# Editing a minibinder against a YubB ferredoxin-like protein

The target was a YubB ferredoxin-like domain-containing protein from Actinomycetes.

Target sequence: MGYTTEFKGRVRVGPPLNSHEIHYLTRFASTRRMNRRNGPYYCGTGFAGQDHEPDIVDYSRPPAGQPSLWCQWTPTEDGHALEWNGAEKFYDPVEWMAYLIDTFLRPGATVQQEMVARVPAADGGGWYAPEFAFFTCDHVLNGEILAQGEEFDDRWTLRVTDNVVERLEGHHREPYAGS

Starting binder: MENRKETREERIERIRKKIEMLREAGKFSKMKLAYLKKNGIGTEEDLQMFEGRAEYYEKEEKEFEKELAKAQ

Predicted complex (target, then binder):
Amino acid sequence: MGYTTEFKGRVRVGPPLNSHEIHYLTRFASTRRMNRRNGPYYCGTGFAGQDHEPDIVDYSRPPAGQPSLWCQWTPTEDGHALEWNGAEKFYDPVEWMAYLIDTFLRPGATVQQEMVARVPAADGGGWYAPEFAFFTCDHVLNGEILAQGEEFDDRWTLRVTDNVVERLEGHHREPYAGS
Amino acid sequence: MENRKETREERIERIRKKIEMLREAGKFSKMKLAYLKKNGIGTEEDLQMFEGRAEYYEKEEKEFEKELAKAQ
Repeated sequence: MGYTTEFKGRVRVGPPLNSHEIHYLTRFASTRRMNRRNGPYYCGTGFAGQDHEPDIVDYSRPPAGQPSLWCQWTPTEDGHALEWNGAEKFYDPVEWMAYLIDTFLRPGATVQQEMVARVPAADGGGWYAPEFAFFTCDHVLNGEILAQGEEFDDRWTLRVTDNVVERLEGHHREPYAGS
Repeated sequence: MENRKETREERIERIRKKIEMLREAGKFSKMKLAYLKKNGIGTEEDLQMFEGRAEYYEKEEKEFEKELAKAQ
């Protein structure tokens, strides 16, 4: 038996995600993040709970650097934001938001550094998955997501300010209702 | 965090960091465009996206260089 926190709101992405980024990140959010021979970015066939795929090293542990087995932050259809995908038992939501920003999205992201290192080497081959060929790594994220755990007083806010992720006690809402 | 007025030196440093970020974003956009063209991959829309980003960042870099000159 686990613990479900509900999330309301969005973290905006600017410039918006392109179709390649949306497709990849949607698959990433819908697949179990387990240690695989094909590396930490590999999504396999995309079917959650597949423990028969031949590249799986450890289905019960994520690769180094990934906080847990499920990232439940997924792009909106139009690519303008990230939001909760609605699945129960989202553990480490703060760490996962930071991971997505630092790995895939911000200037200086890990995949950007990896792409730069390979392209200047002039070996002609890209190491990265075909999806990363179209990643821009120039996104700046901003917004608040309100978190409500199963216990009434378990309320907090995930705030992202220019790609910096923080957890804040309580709910910090836009003041439009209190005008 | 402190809600205080930005000093002149803090403003200059912020502008310098913005210029560095814009320059790096422009370089990466150009590198991606060149890579896609060299390997014959991506749609015309994909190429236009990276070309547009490169042009935007170059323009913004020049604008912030002017702001830096005014602030100094």

All structures and binding outcomes here were computed, and none was measured.

## R53V

With R53V, the binder was predicted to form its complex far less readily. R53, on the binder's second helix, had rested against the target's P15 and T136, hydrogen-bonded to T136 and formed a salt bridge with D138. Valine is short and uncharged, so it probably could not replace those polar links. The mutant had no reliable bound structure, and the starting design remained the current lead.

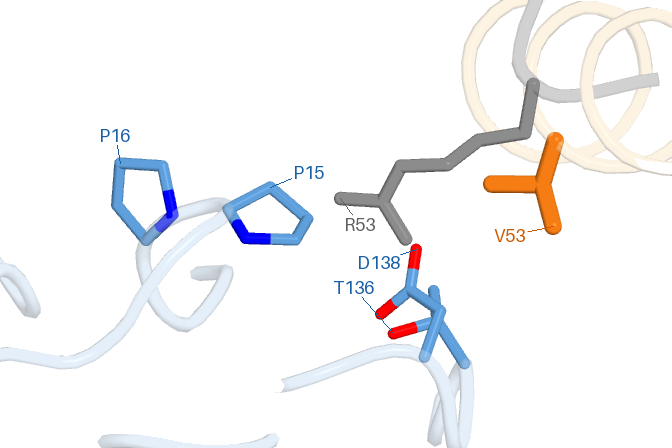
R53V near the target's P15, P16, T136 and D138, with the old side chain in gray, the new one in orange and target residues in blue. These views use one predicted model apiece and draw its polar contacts as dashes; the text follows the consensus of the predictions, so the two can differ.

## L36F/F50M

For L36F/F50M, the computed verdict on binding was strongly unfavorable. The binder's L36, on the first helix, and F50, on the second, had both leaned on the target's F134, with F50 also touching T136. Adding a ring on one side while removing one from the other may have spoiled that fit, but the mutant could not be placed with confidence, and neither edit could be blamed alone.

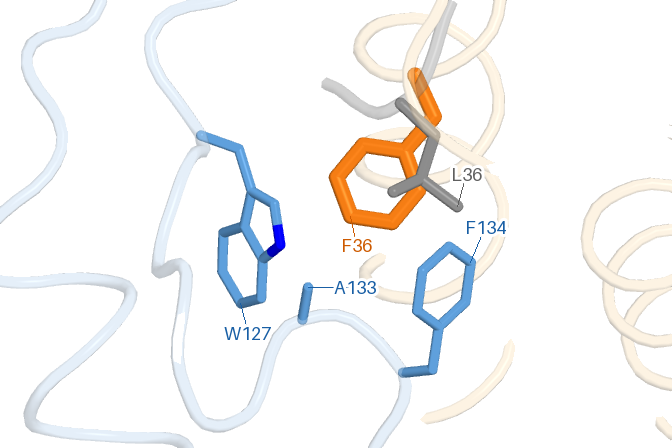
L36F beside the target's W127, A133 and F134.

## Y35F/G42A

By the model's reckoning, Y35F/G42A was a weaker binder than the current lead. Binder position 35, on the first helix, went from grazing the target's G126 to grazing A133, while loop position 42 only brushed F134 before and after. The binder's M31 also lost touch with the target's V119. Glycine allows backbone shapes that alanine resists, which may have mattered, but these faint contacts explained little.

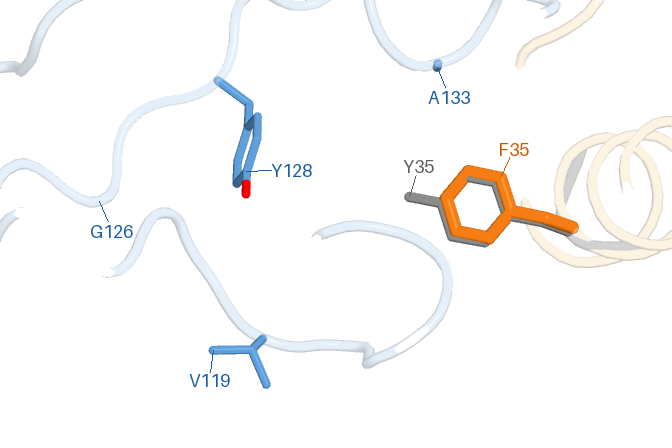
Y35F with the target's V119, G126, Y128 and A133.

## F50L

Given F50L, the binder was expected to bind much worse. Leucine kept the contact with the target's F134 but no longer reached T136. Elsewhere, the binder's M49 also left T136 and its K32 lost a hydrogen bond to the backbone of target F132, although binder M21 gained a contact with P107. Being hydrophobic was apparently not enough at position 50, where a flat ring had spanned more of the target's loop.

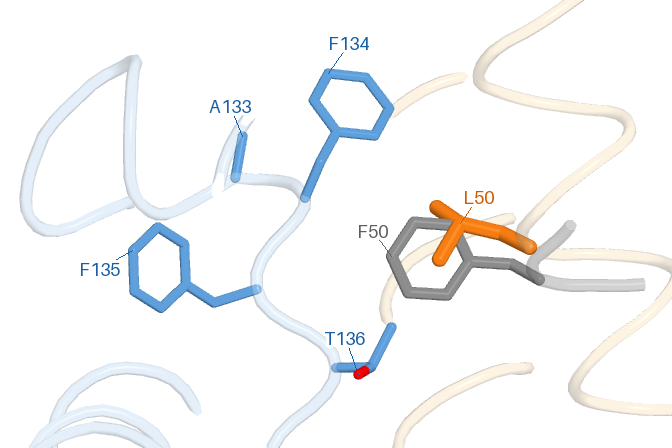
F50L against target residues A133 through T136.

## D46T/R53K

The predicted binding of D46T/R53K fell far short of the current lead's, and no dependable bound arrangement emerged. On the binder's second helix, D46 had hydrogen-bonded to the target's H20 and touched F134. Threonine removed its charge. Lysine kept the charge at position 53 but lacks arginine's broad, forked tip, which suits engaging the target's T136 and D138 together. Either edit could have been responsible.

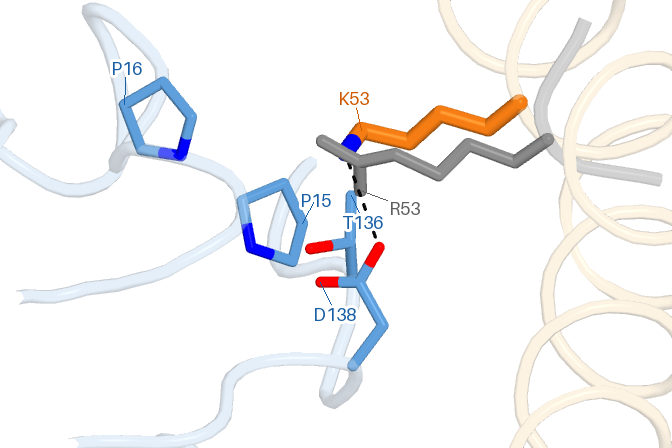
R53K near the target's P15, P16, T136 and D138.

## M21V/K32P

With M21V/K32P, modelled binding got much worse. Both edits fell in the binder's first helix, where M21 had no consistent target contact and K32 had hydrogen-bonded to the backbone of the target's F132 and A133. Proline cannot donate those bonds and tends to kink helices, making it the likelier cause, though it was not tested alone. The model could not settle on a complex.

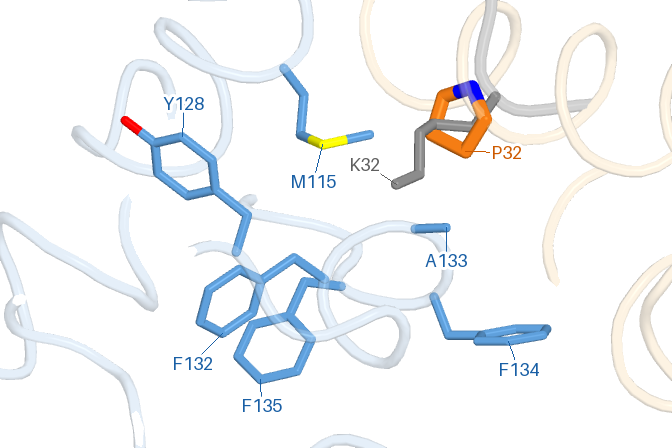
K32P with the target's M115, Y128 and F132 through F135.

## M31F/Y57H

The binder carrying M31F/Y57H was predicted to form its complex more readily. On the first helix, F31 lay against the target's V116 and V119, as methionine had. On the second, H57 kept tyrosine's hydrogen bond and packing with the target's D138.

The contacts changed elsewhere: the binder's M21, A25 and Y35 gained packing against the target's P107, D138 and V119, respectively, while R53 stopped packing against T136. A rigid ring on the two valines may have seated the first helix better, but the credit belonged to the pair of edits. Both were carried forward, and this mutant became the current lead.

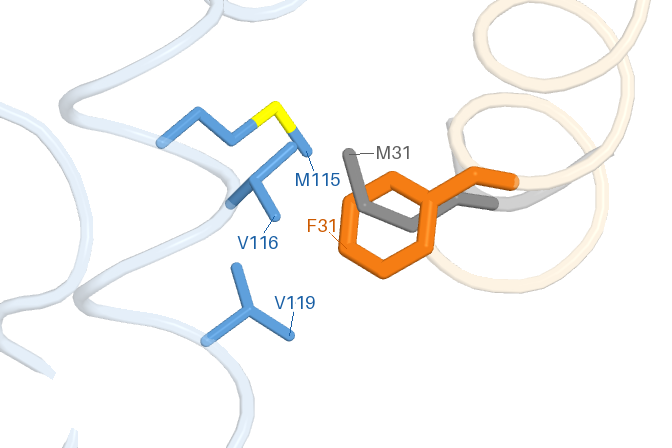
M31F beside the target's M115, V116 and V119.

## E24N

The computed effect of E24N on binding was unfavorable. E24, on the binder's first helix, had lain against the target's P107 and hydrogen-bonded to Q112 and the backbone of G108. Asparagine held no lasting contact, and the binder's A25 and Y35 slipped off the target's D138 and V119. A shorter polar side chain seemed unable either to reach the old partners or to cover the proline.

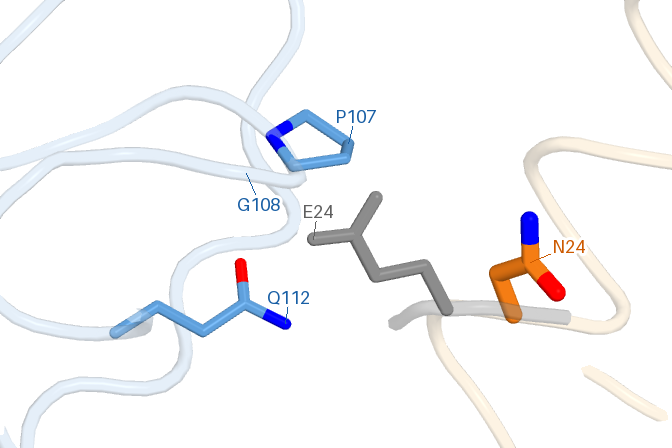
E24N near the target's P107, G108 and Q112.

## D46N/F50Y

The model rated D46N/F50Y a weaker binder than the current lead. Binder N46 still touched the target's F134 but lost H20, perhaps because a neutral amide suited that histidine less well. Binder Y50 hydrogen-bonded to the backbone of F134 and F135 but gave up packing against F135. The binder's K32, meanwhile, lost its bond to that same F135 backbone and its packing with M115 and A133. The new hydrogen bonds evidently did not cover the losses.

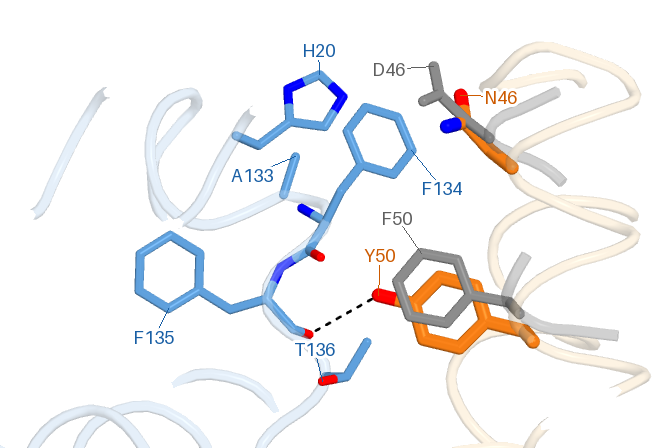
F50Y and D46N with the target's H20 and A133 through T136.

## K18F/F28V

Given K18F/F28V, the binder was expected to bind worse. Both sites lay on its first helix. K18 had only skimmed the target's V140, and phenylalanine found no stable partner there. F28, however, had spread across the target's Q112, M115, V116, T136 and C137, of which valine retained only Q112. The binder's K32 also lost a bond to the A133 backbone, and its I41 left F134. Losing the ring at 28 was the more plausible cause, though the pairing left that unproven.

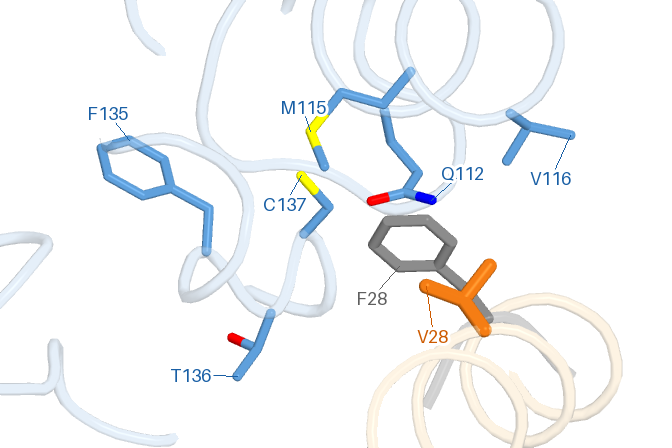
F28V among the target's Q112, M115, V116, T136 and C137.

## F31V/F50W

In predicted binding, F31V/F50W trailed the current lead by a wide margin. Binder V31 fell out of steady contact with the target's V116 and V119, presumably because it was too short. W50 kept phenylalanine's partners, the target's F134, F135 and T136, yet the binder's F28 lost V116 and C137, and its K32 lost M115. Either the gap at 31 or the extra bulk at 50 might have shifted the first helix.

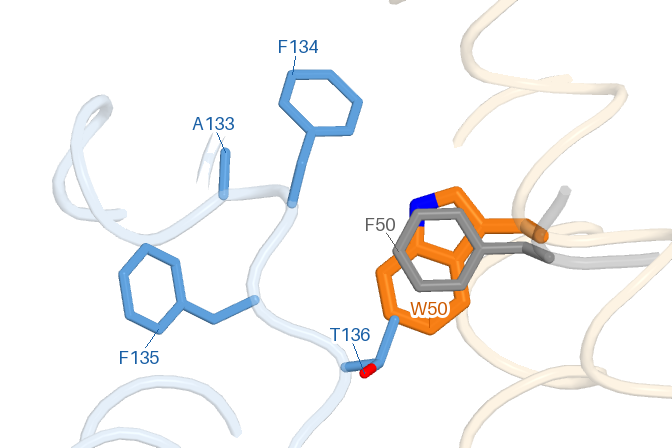
F50W against target residues A133 through T136.

## A25L

Modelled binding got worse with A25L. On the binder's first helix, leucine touched the same target residues as alanine, P107 and D138, but the binder's R53 lost a hydrogen bond to the backbone of target P16. Since R53 also engaged D138, the larger side chain may have crowded that corner and nudged the arginine aside.

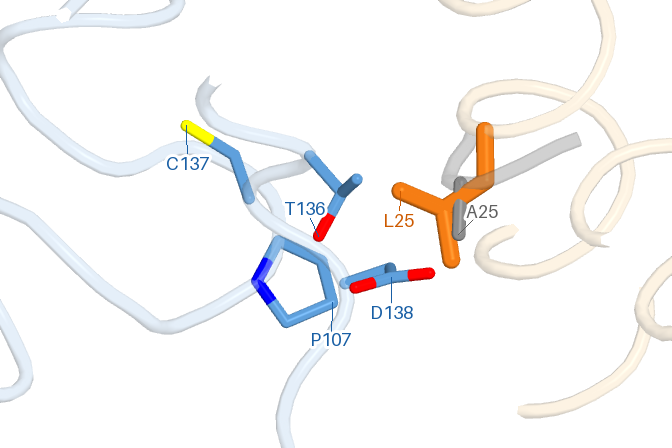
A25L with the target's P107, T136, C137 and D138.

## F50Y

With F50Y alone, the complex was predicted to form far less readily. The tyrosine hydrogen-bonded to the backbone of the target's F134 but again lost packing against F135. The binder's F31, K32 and Y35 also parted from the target's V116, M115 and V119, respectively. Accommodating the hydroxyl may have tilted the binder away from that target helix. The contacts did not explain why the penalty was milder alongside D46N.

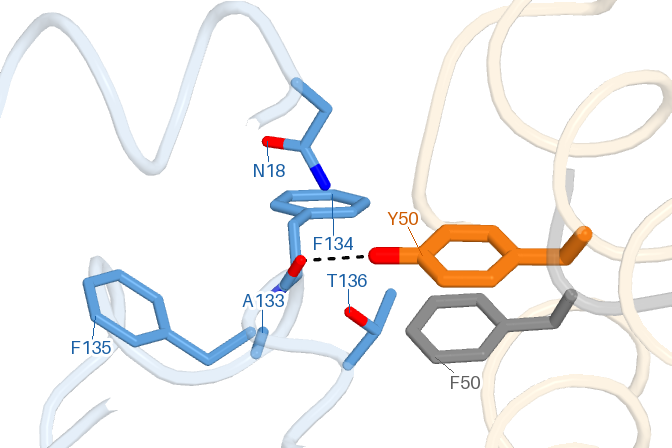
F50Y with the target's N18 and A133 through T136.

## R53L

The computed call on R53L was unfavorable for binding. Leucine lay against the target's T136 but gave up arginine's contact with P15, its hydrogen bonds to T136 and the P16 backbone, and its salt bridge with D138. The binder's I41 and M49 also lost the target's F134 and T136, respectively. Nonpolar packing seemed a partial substitute at best, though the drop was smaller than valine's had been in the starting design.

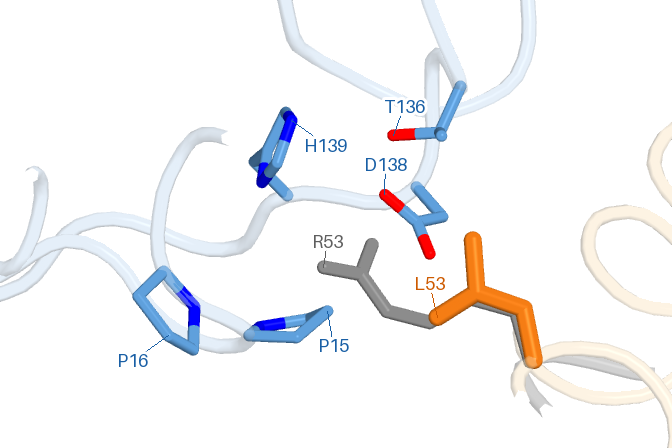
R53L near the target's P15, P16, T136, D138 and H139.

## Y35F

By the model's estimate, Y35F alone bound about as well as the current lead, and the edit was not kept. The binder's Y35 had touched the target's V119 and W127, and phenylalanine retained V119. The hydroxyl and the W127 contact therefore seemed dispensable. This cast suspicion on G42A in the earlier pair, although that mutant was built on a different lead.

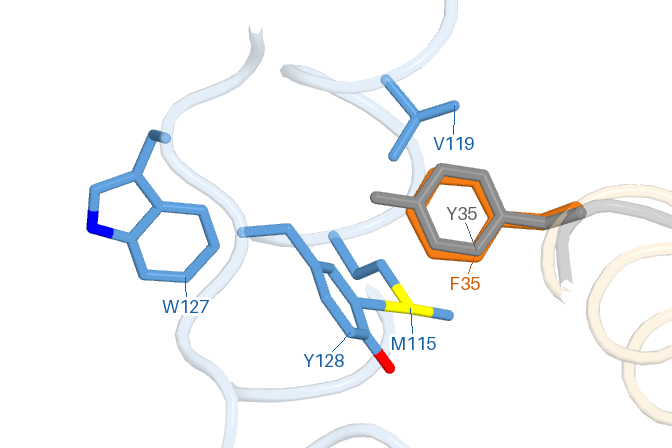
Y35F beside the target's M115, V119, W127 and Y128.

## E24K/F28L

Given E24K/F28L, the binder was expected to bind worse. Its K24 held none of glutamate's contacts with the target's P107, G108 and Q112, and L28, like valine before it, kept only Q112. The binder's F31 also lost the target's V119, and its K32 lost packing with M115 and A133. The edits could not be separated, but a smaller side chain at 28 again left most of that patch uncovered.

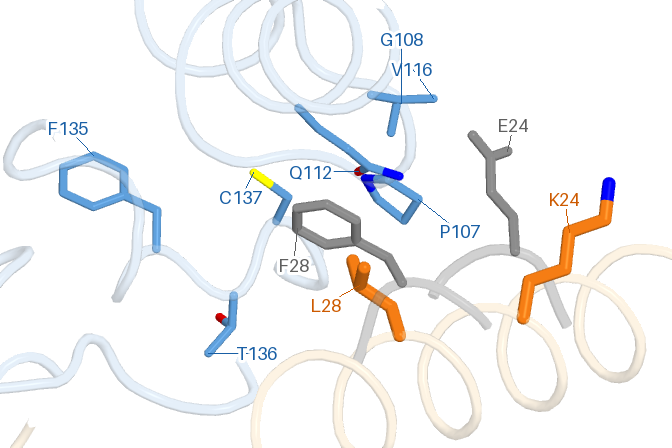
F28L and E24K with the target's P107, G108, Q112, V116, T136 and C137.

## R53Q

The predicted binding of R53Q lagged far behind the current lead's, with no trustworthy placement on the target. Glutamine can form hydrogen bonds, but it is shorter than arginine and cannot make a salt bridge with the target's D138. Polarity alone appeared insufficient at binder position 53, given that even leucine had fared better.

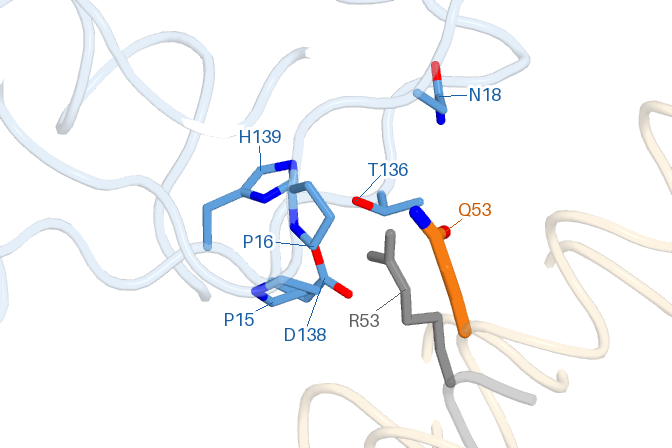
R53Q near the target's P15, P16, N18, T136, D138 and H139.

## E24I

With E24I, modelled binding got better, and the mutant became the current lead. Binder I24 gave up the hydrogen bonds to the target's G108 and Q112 but stayed against P107. Asparagine and lysine had lost that contact too, suggesting that covering the proline mattered more than the polar links. Isoleucine offers its ring a nonpolar surface without the cost of pulling a charge out of water.

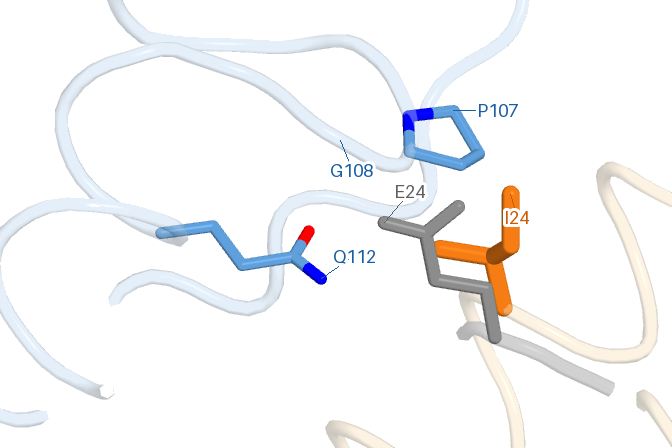
E24I beside the target's P107, G108 and Q112.

## The final design

The best design overall combined E24I, M31F and Y57H. It was predicted to bind far better than the starting design, with a confidently modelled interface.

Final binder: MENRKETREERIERIRKKIEMLRIAGKFSKFKLAYLKKNGIGTEEDLQMFEGRAEYHEKEEKEFEKELAKAQ

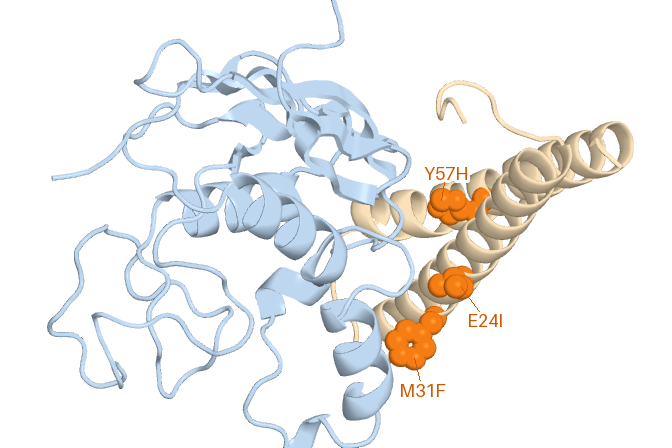
The whole final complex, with the target in pale blue, the binder in pale orange and the side chains that differ from the start as orange spheres.

## What this target wants from a binder

The predictions favored a nonpolar face on the binder's first helix: isoleucine at 24 against the target's P107, a small alanine at 25, and phenylalanine at 28 bridging the target's Q112–V116 stretch and its T136–C137 loop segment. Phenylalanine at 31 suited the target's V116 and V119, though its gain came together with H57, which bonded to D138. Either tyrosine or phenylalanine served at 35.

Along the target's F132–D138 segment, the predictions were most demanding about binder F50, covering F134 through T136, and binder R53, linking P16, T136 and D138. Every replacement at either position lowered predicted binding. They also favored keeping binder K32 for the target's backbone carbonyls, L36 for F134 and D46 for H20, though these were changed only in paired edits.

The modelled results argued against shrinking the rings at binder positions 28 and 31, adding bulk at 25, placing asparagine or lysine at 24, adding a hydroxyl at 50, or putting proline at 32 in the first helix.